# Side-chain swaps in a nanobody against a Bacteroidales protein

The target was a Bacteroidales protein annotated as a tryptophan/threonine-rich plasmodium antigen C-terminal domain-containing protein. The sequence used may represent a single domain of it.

Target sequence: MATKKLTNEFMEKILNDSAWKELSREFQWREQMLEKHKNKVDWKEISKNSNIVWTPSMLERFKKLIDWKELSKTSCETIISIECLEQFKDYWDWTELSRNRNLEFNYQMIDRLIDQWDWSELINLWRREELYNIDFLERYADKISSSKLQDSRLWQQLVENRTKELKQEVIE

The binder was a 115-residue nanobody (VHH), starting as: QLQLVESGGGLVQAGGSMRLSCAASRNVVLPYNGWHRQAPGKQRELVAKIYFLSDNYADSVKGRFTISRDNTKNTVYLQMNSLKVEDTAVYYCAALKNSPVGFYWGQGTQVTVSS

The site on the target was mostly helical. It combined hydrophobic residues (I134, L137, A141, L149, W155, L158) with acidic ones (D135, E138, D142), along with S146, R162 and the loop residue Q150. Numbering runs sequentially along each chain and follows no antibody scheme.

All structures and binding effects described here were predicted by a model, not measured at the bench. Each mutant was made from, and compared with, the best design up to that point, called the parent.

## F52->Q

The binder's F52, in CDR2, rested against target R162. Swapping it for glutamine lowered predicted affinity, and the starting design remained the parent.

The model could not place this mutant reliably, so its contacts were unknown. An aromatic ring offers arginine a broad, flat surface, which a flexible amide probably replaced poorly.

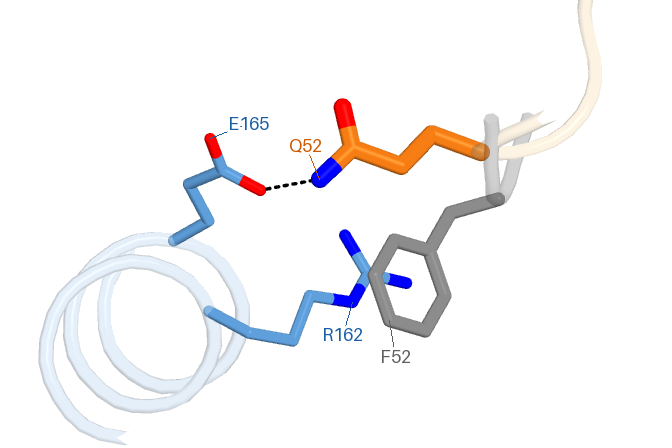
Binder swap F52->Q, with the old side chain in gray, the new one in orange, and target R162 and E165 in blue. These views use one predicted model apiece and draw its polar contacts as dashes; the description keeps to bonds found in a majority of the models.

## G102->Y

In CDR3, the binder's G102 only grazed target S146. Tyrosine here made a poorer predicted binder and was dropped.

No dependable binding geometry emerged. Glycine needs little room and allows unusual backbone angles, and the loop may have relied on either property.

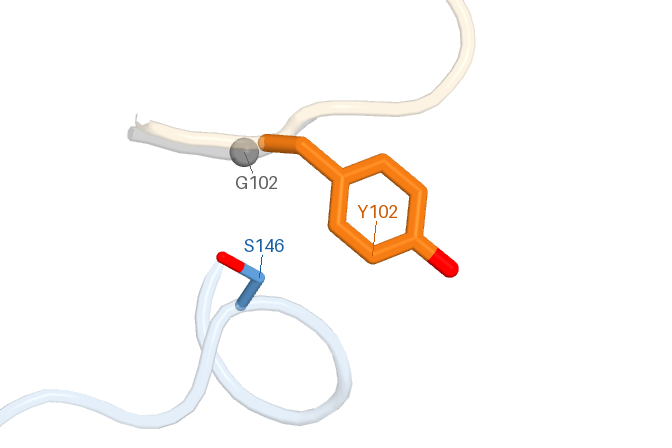
Binder swap G102->Y beside target S146.

## V101->P

The neighbouring CDR3 residue, V101, lay against target L149, Q150 and W155 and made a backbone hydrogen bond to Q150. Replacing it with proline brought a predicted gain, and this mutant became the parent.

P101 sat against the same target residues, but its backbone hydrogen bond went to target S146, while binder N98 eased away from W155. Proline restricts the backbone, so it may have held the loop in a shape that suited this patch.

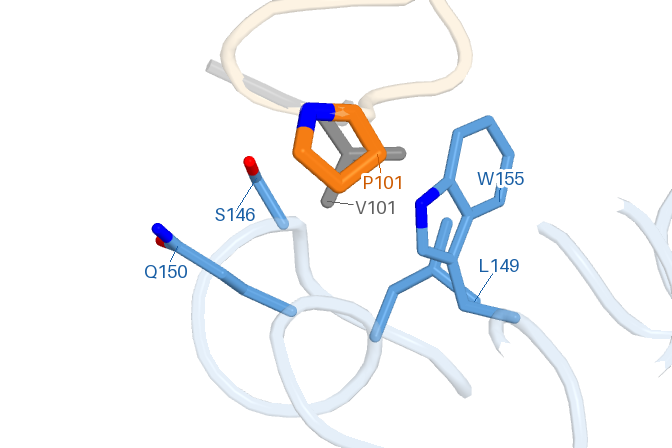
Binder swap V101->P among target S146, L149, Q150 and W155.

## D55->I + N98->T

The binder's D55, in CDR2, had no consistent target contact, and N98, in CDR3, now only brushed target W155. With isoleucine at 55 and threonine at 98, the mutant ranked higher, and both swaps were carried forward.

T98 settled against W155, while I55 stayed out of the interface. Threonine's methyl group plausibly suited the indole ring better than an amide did, although neither swap was tested alone.

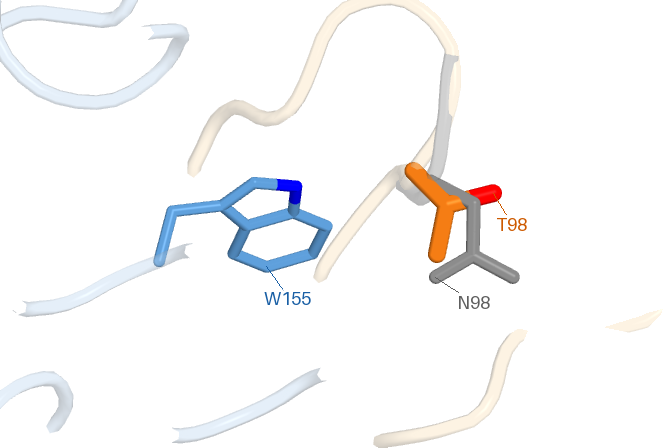
Binder swap N98->T next to target W155.

## S99->P + P101->Q

Proline replaced the binder's S99, a CDR3 residue with no lasting target contact, and glutamine replaced P101, which touched target S146, L149, Q150 and W155. The predicted loss was large, and the parent stood.

The complex was too uncertain to read. A polar side chain at 101 may have suited the hydrophobic patch poorly, or the relocated proline may have bent the loop unfavorably.

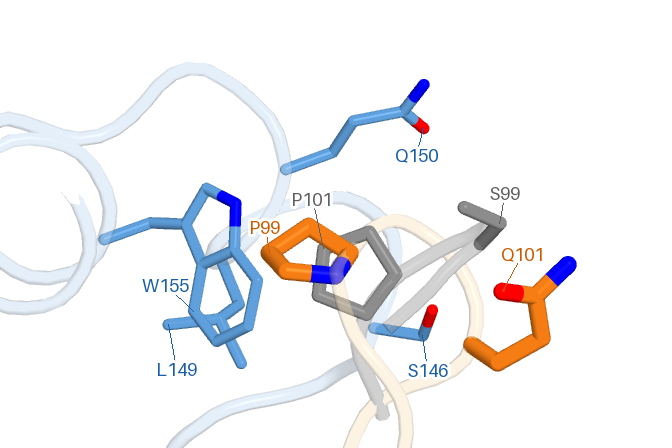
Binder swaps S99->P + P101->Q, laid onto the parent's pose, with target S146, L149, Q150 and W155.

## P101->G + G102->Q

Here the binder's P101, seated on the target patch around L149 and W155, became glycine, and G102, which skimmed target S146 and L149, became glutamine. This mutant ranked far lower.

The model found no convincing placement for it. The pair removed a ring from the patch and added bulk next door, and either change could have unsettled CDR3.

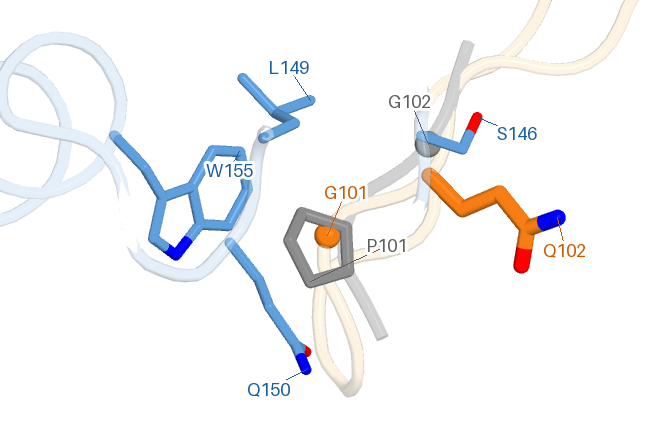
Binder swaps P101->G + G102->Q with target S146, L149, Q150 and W155.

## Y51->F + G102->D

The binder's Y51, in CDR2, leaned on target I134, while G102 lightly touched target S146 and L149. Changing them to phenylalanine and aspartate was predicted to impair binding severely.

F51 still met I134, and D102 pressed against S146, so the contacts did not explain the loss. The earlier G102->Y result cast suspicion on replacing glycine, but the missing tyrosine hydroxyl could also have mattered.

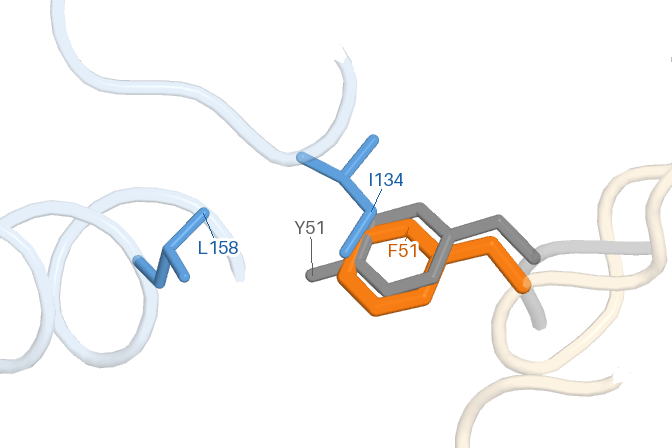
Binder swap Y51->F near target I134 and L158.

## Y32->E + T98->S

In CDR1, the binder's Y32 lay across target I134 and E138 and hydrogen-bonded to E138, while T98 in CDR3 touched target W155. With glutamate at 32 and serine at 98, predicted affinity was much lower.

No trustworthy structure was available to inspect. Glutamate would have put a negative charge beside E138 in place of an aromatic ring, and serine lacks threonine's methyl group, so both were plausible culprits.

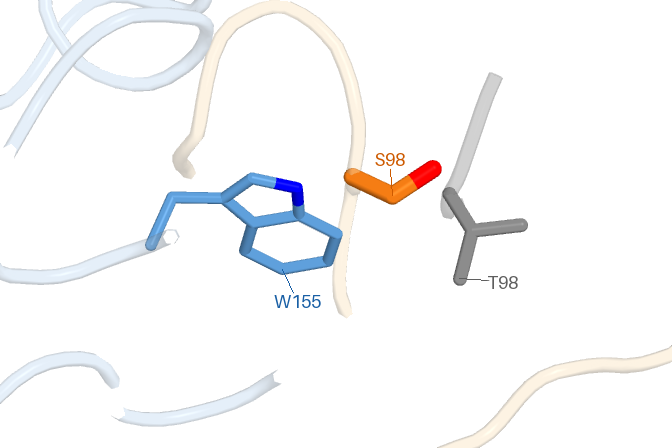
Binder swap T98->S, overlaid on the parent's pose, with target W155.

## P100->S + G102->S

Serine replaced two binder residues with only glancing contacts: P100, near target S146 and Q150, and G102, near target S146 and L149. The result was a far poorer predicted binder.

S100 still brushed Q150, and S102 brushed S146. Such small contact changes hardly accounted for the outcome, which suggested that the proline, the glycine or both helped to shape CDR3.

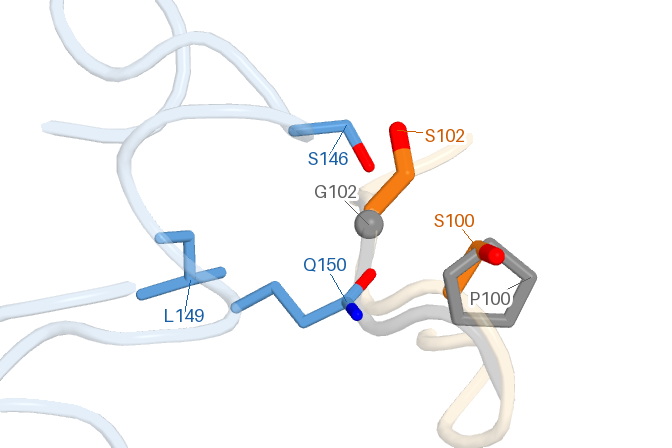
Binder swaps P100->S + G102->S near target S146, L149 and Q150.

## T98->S + P101->L

The binder's T98, against target W155, became serine, and P101, against target L149, Q150 and W155, became leucine. A large predicted loss followed.

L101 reached the same patch but lacked proline's backbone hydrogen bond to target S146, and S98 no longer held a target contact. Thinner coverage of W155, a looser loop or leucine's longer shape might each have contributed.

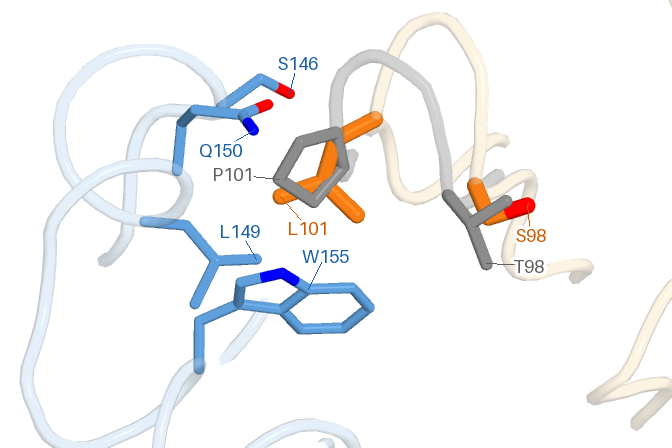
Binder swaps T98->S + P101->L with target S146, L149, Q150 and W155.

## L96->V

The binder's L96, in CDR3, spanned target L137 and W155. Shortening it to valine left predicted affinity about the same, and the parent kept leucine.

V96 retained the W155 contact but no longer reached L137. That contact seemed dispensable, perhaps because binder F103 also covered L137.

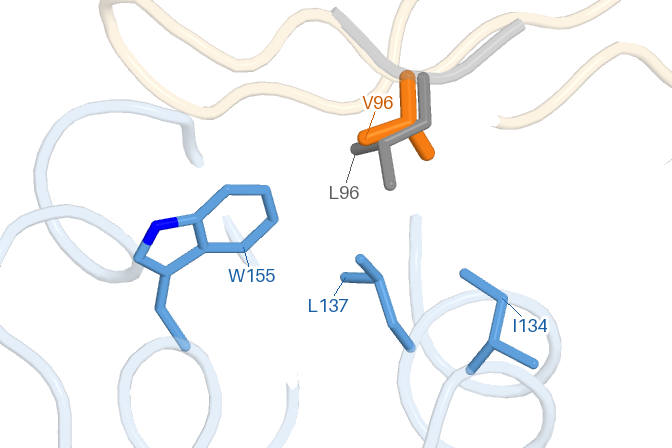
Binder swap L96->V among target I134, L137 and W155.

## V29->D + N33->M

Neither V29 nor N33, both in the binder's CDR1, made regular contact with the target. Swapping them for aspartate and methionine was predicted to improve binding, and this mutant became the parent.

The new residues did not engage the target either, so the contacts offered no explanation. An indirect effect on the loop carrying binder Y32 was possible, but the gain could not be assigned to either swap.

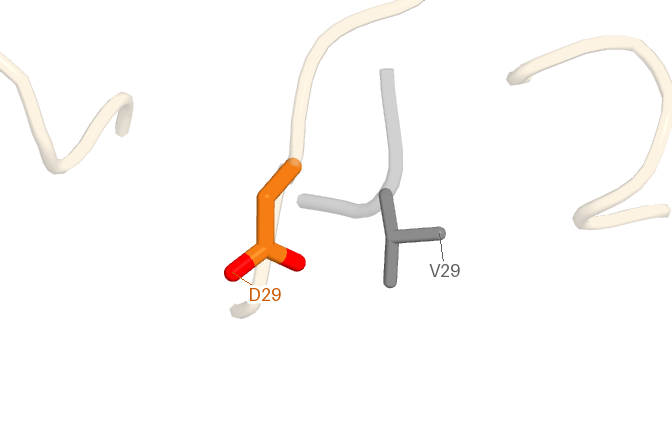
Binder swap V29->D, with no target residue near enough to be drawn.

## L30->I + S54->E

The binder's L30 (CDR1) and S54 (CDR2) also lacked stable target contacts. With isoleucine and glutamate in their places, the mutant ranked about level with the parent and was not kept.

I30 remained off the interface, while E54 came close to target E165. Those like charges carried no evident net cost, possibly because water screened them at the edge of the site.

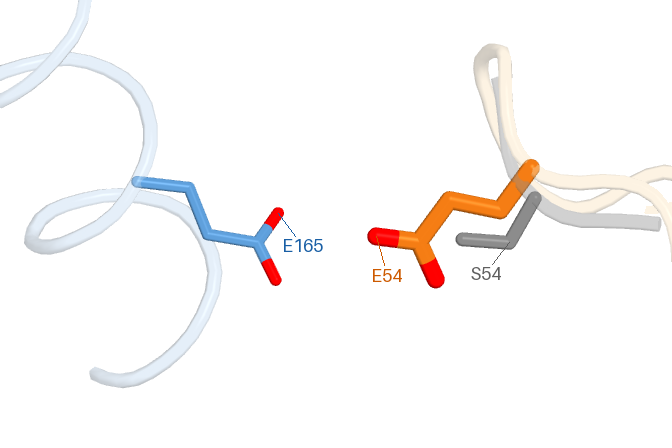
Binder swap S54->E near target E165.

## Y32->R + G102->Q

Arginine replaced the binder's Y32, which covered target I134 and hydrogen-bonded to E138, and glutamine replaced G102, which skimmed target S146 and L149. Predicted affinity fell sharply.

R32 touched I134 and formed a salt bridge with E138, and Q102 pressed on S146. Elsewhere, however, binder H36 and L46 lost contact with E138, and binder F103 with target L137. One or both swaps probably shifted the nanobody, costing more than the salt bridge returned.

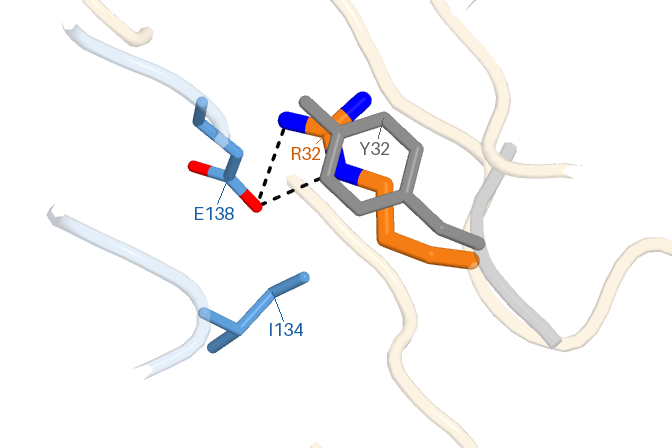
Binder swap Y32->R beside target I134 and E138.

## K97->S + P101->I

In CDR3, the binder's K97, which just reached target W155, became serine, and P101, on target L149, Q150 and W155, became isoleucine. Predicted binding was essentially unchanged, so the parent stayed.

S97 still grazed W155, and I101 covered proline's patch without the backbone hydrogen bond to target S146. That bond therefore appeared not to be essential. Isoleucine may have fitted better than leucine, but the two came with different partner swaps and could not be compared directly.

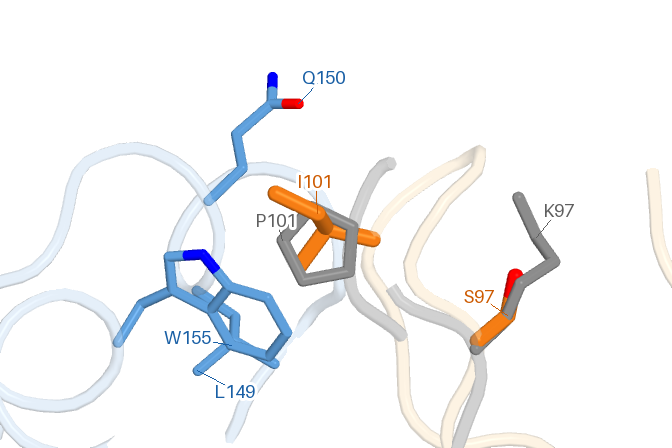
Binder swaps K97->S + P101->I with target L149, Q150 and W155.

## Y51->V + P101->S

This mutant exchanged the binder's Y51, against target I134, for valine, and P101, against target L149, Q150 and W155, for serine. It ranked far below the parent.

Its position on the target was unresolved. Both swaps trimmed nonpolar surface from contacting residues, which may have loosened two parts of the interface at once.

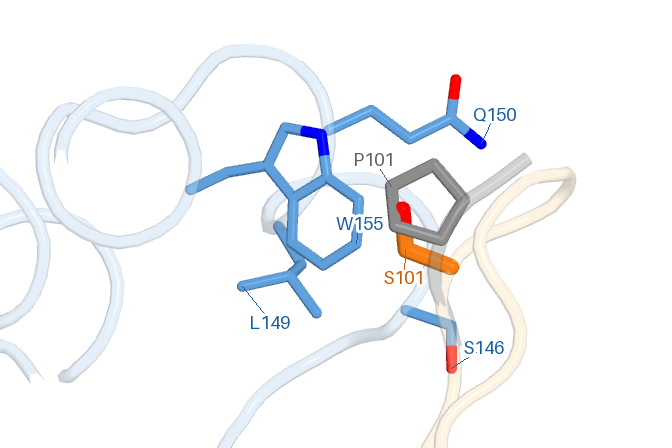
Binder swap P101->S with target S146, L149, Q150 and W155.

## F103->S

The binder's F103, in CDR3, lay over target L137, E138 and A141. Serine at this position caused a large predicted loss and was not adopted.

The model gave no reliable arrangement for the complex. Because this swap came alone, the loss belonged to position 103, where a small polar side chain presumably could not cover the helix as the ring had.

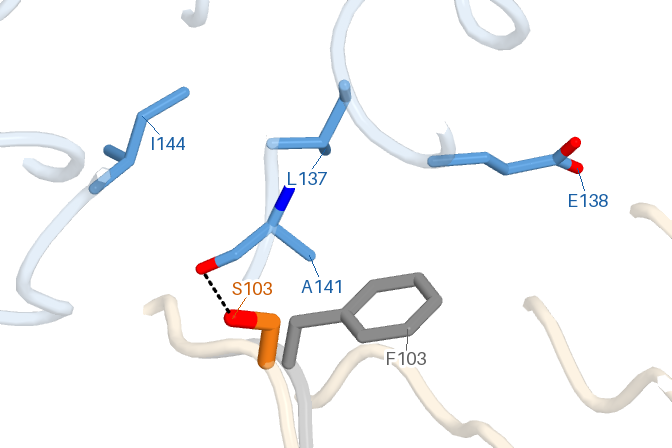
Binder swap F103->S near target L137, E138, A141 and I144.

## The resulting design

The best design carried V29->D + N33->M + D55->I + N98->T + V101->P. It was a far better predicted binder than the start, although confidence in its modelled interface was only moderate.

Final sequence: QLQLVESGGGLVQAGGSMRLSCAASRNVDLPYMGWHRQAPGKQRELVAKIYFLSINYADSVKGRFTISRDNTKNTVYLQMNSLKVEDTAVYYCAALKTSPPGFYWGQGTQVTVSS

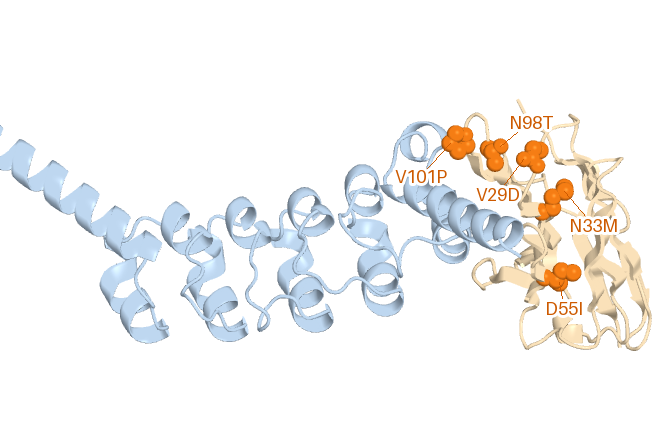
The whole final complex, with the target in pale blue, the binder in pale orange and side chains that differ from the start as orange spheres.

## What this target wants from a binder

The predictions favored nonpolar coverage of the target's hydrophobic residues by CDR3. That meant an aromatic ring at binder position 103 over target L137 and A141, and leucine or valine at 96 against W155. At 101, facing target L149, Q150 and W155, proline outranked valine, and isoleucine held level alongside K97->S. Threonine at 98 also met W155, though its gain came jointly with D55->I.

Outside CDR3, the favored design kept binder Y32 and Y51 on target I134, and binder F52 on target R162. The target's acidic residues had complementary partners: binder K49 formed salt bridges with D135 and E138, binder Y32 hydrogen-bonded to E138, and binder R44 and W105 engaged D142. Binder H36 and L46 also rested on E138. Of these partners of the acids, only Y32 was ever varied.

The predictions argued against making F52 or F103 polar, and against replacing G102, since every mutant that did so ranked lower. With less certainty, because the swaps came in pairs, they also disfavored a charge at binder position 32, serine at 98, and glycine, serine, glutamine or leucine at 101.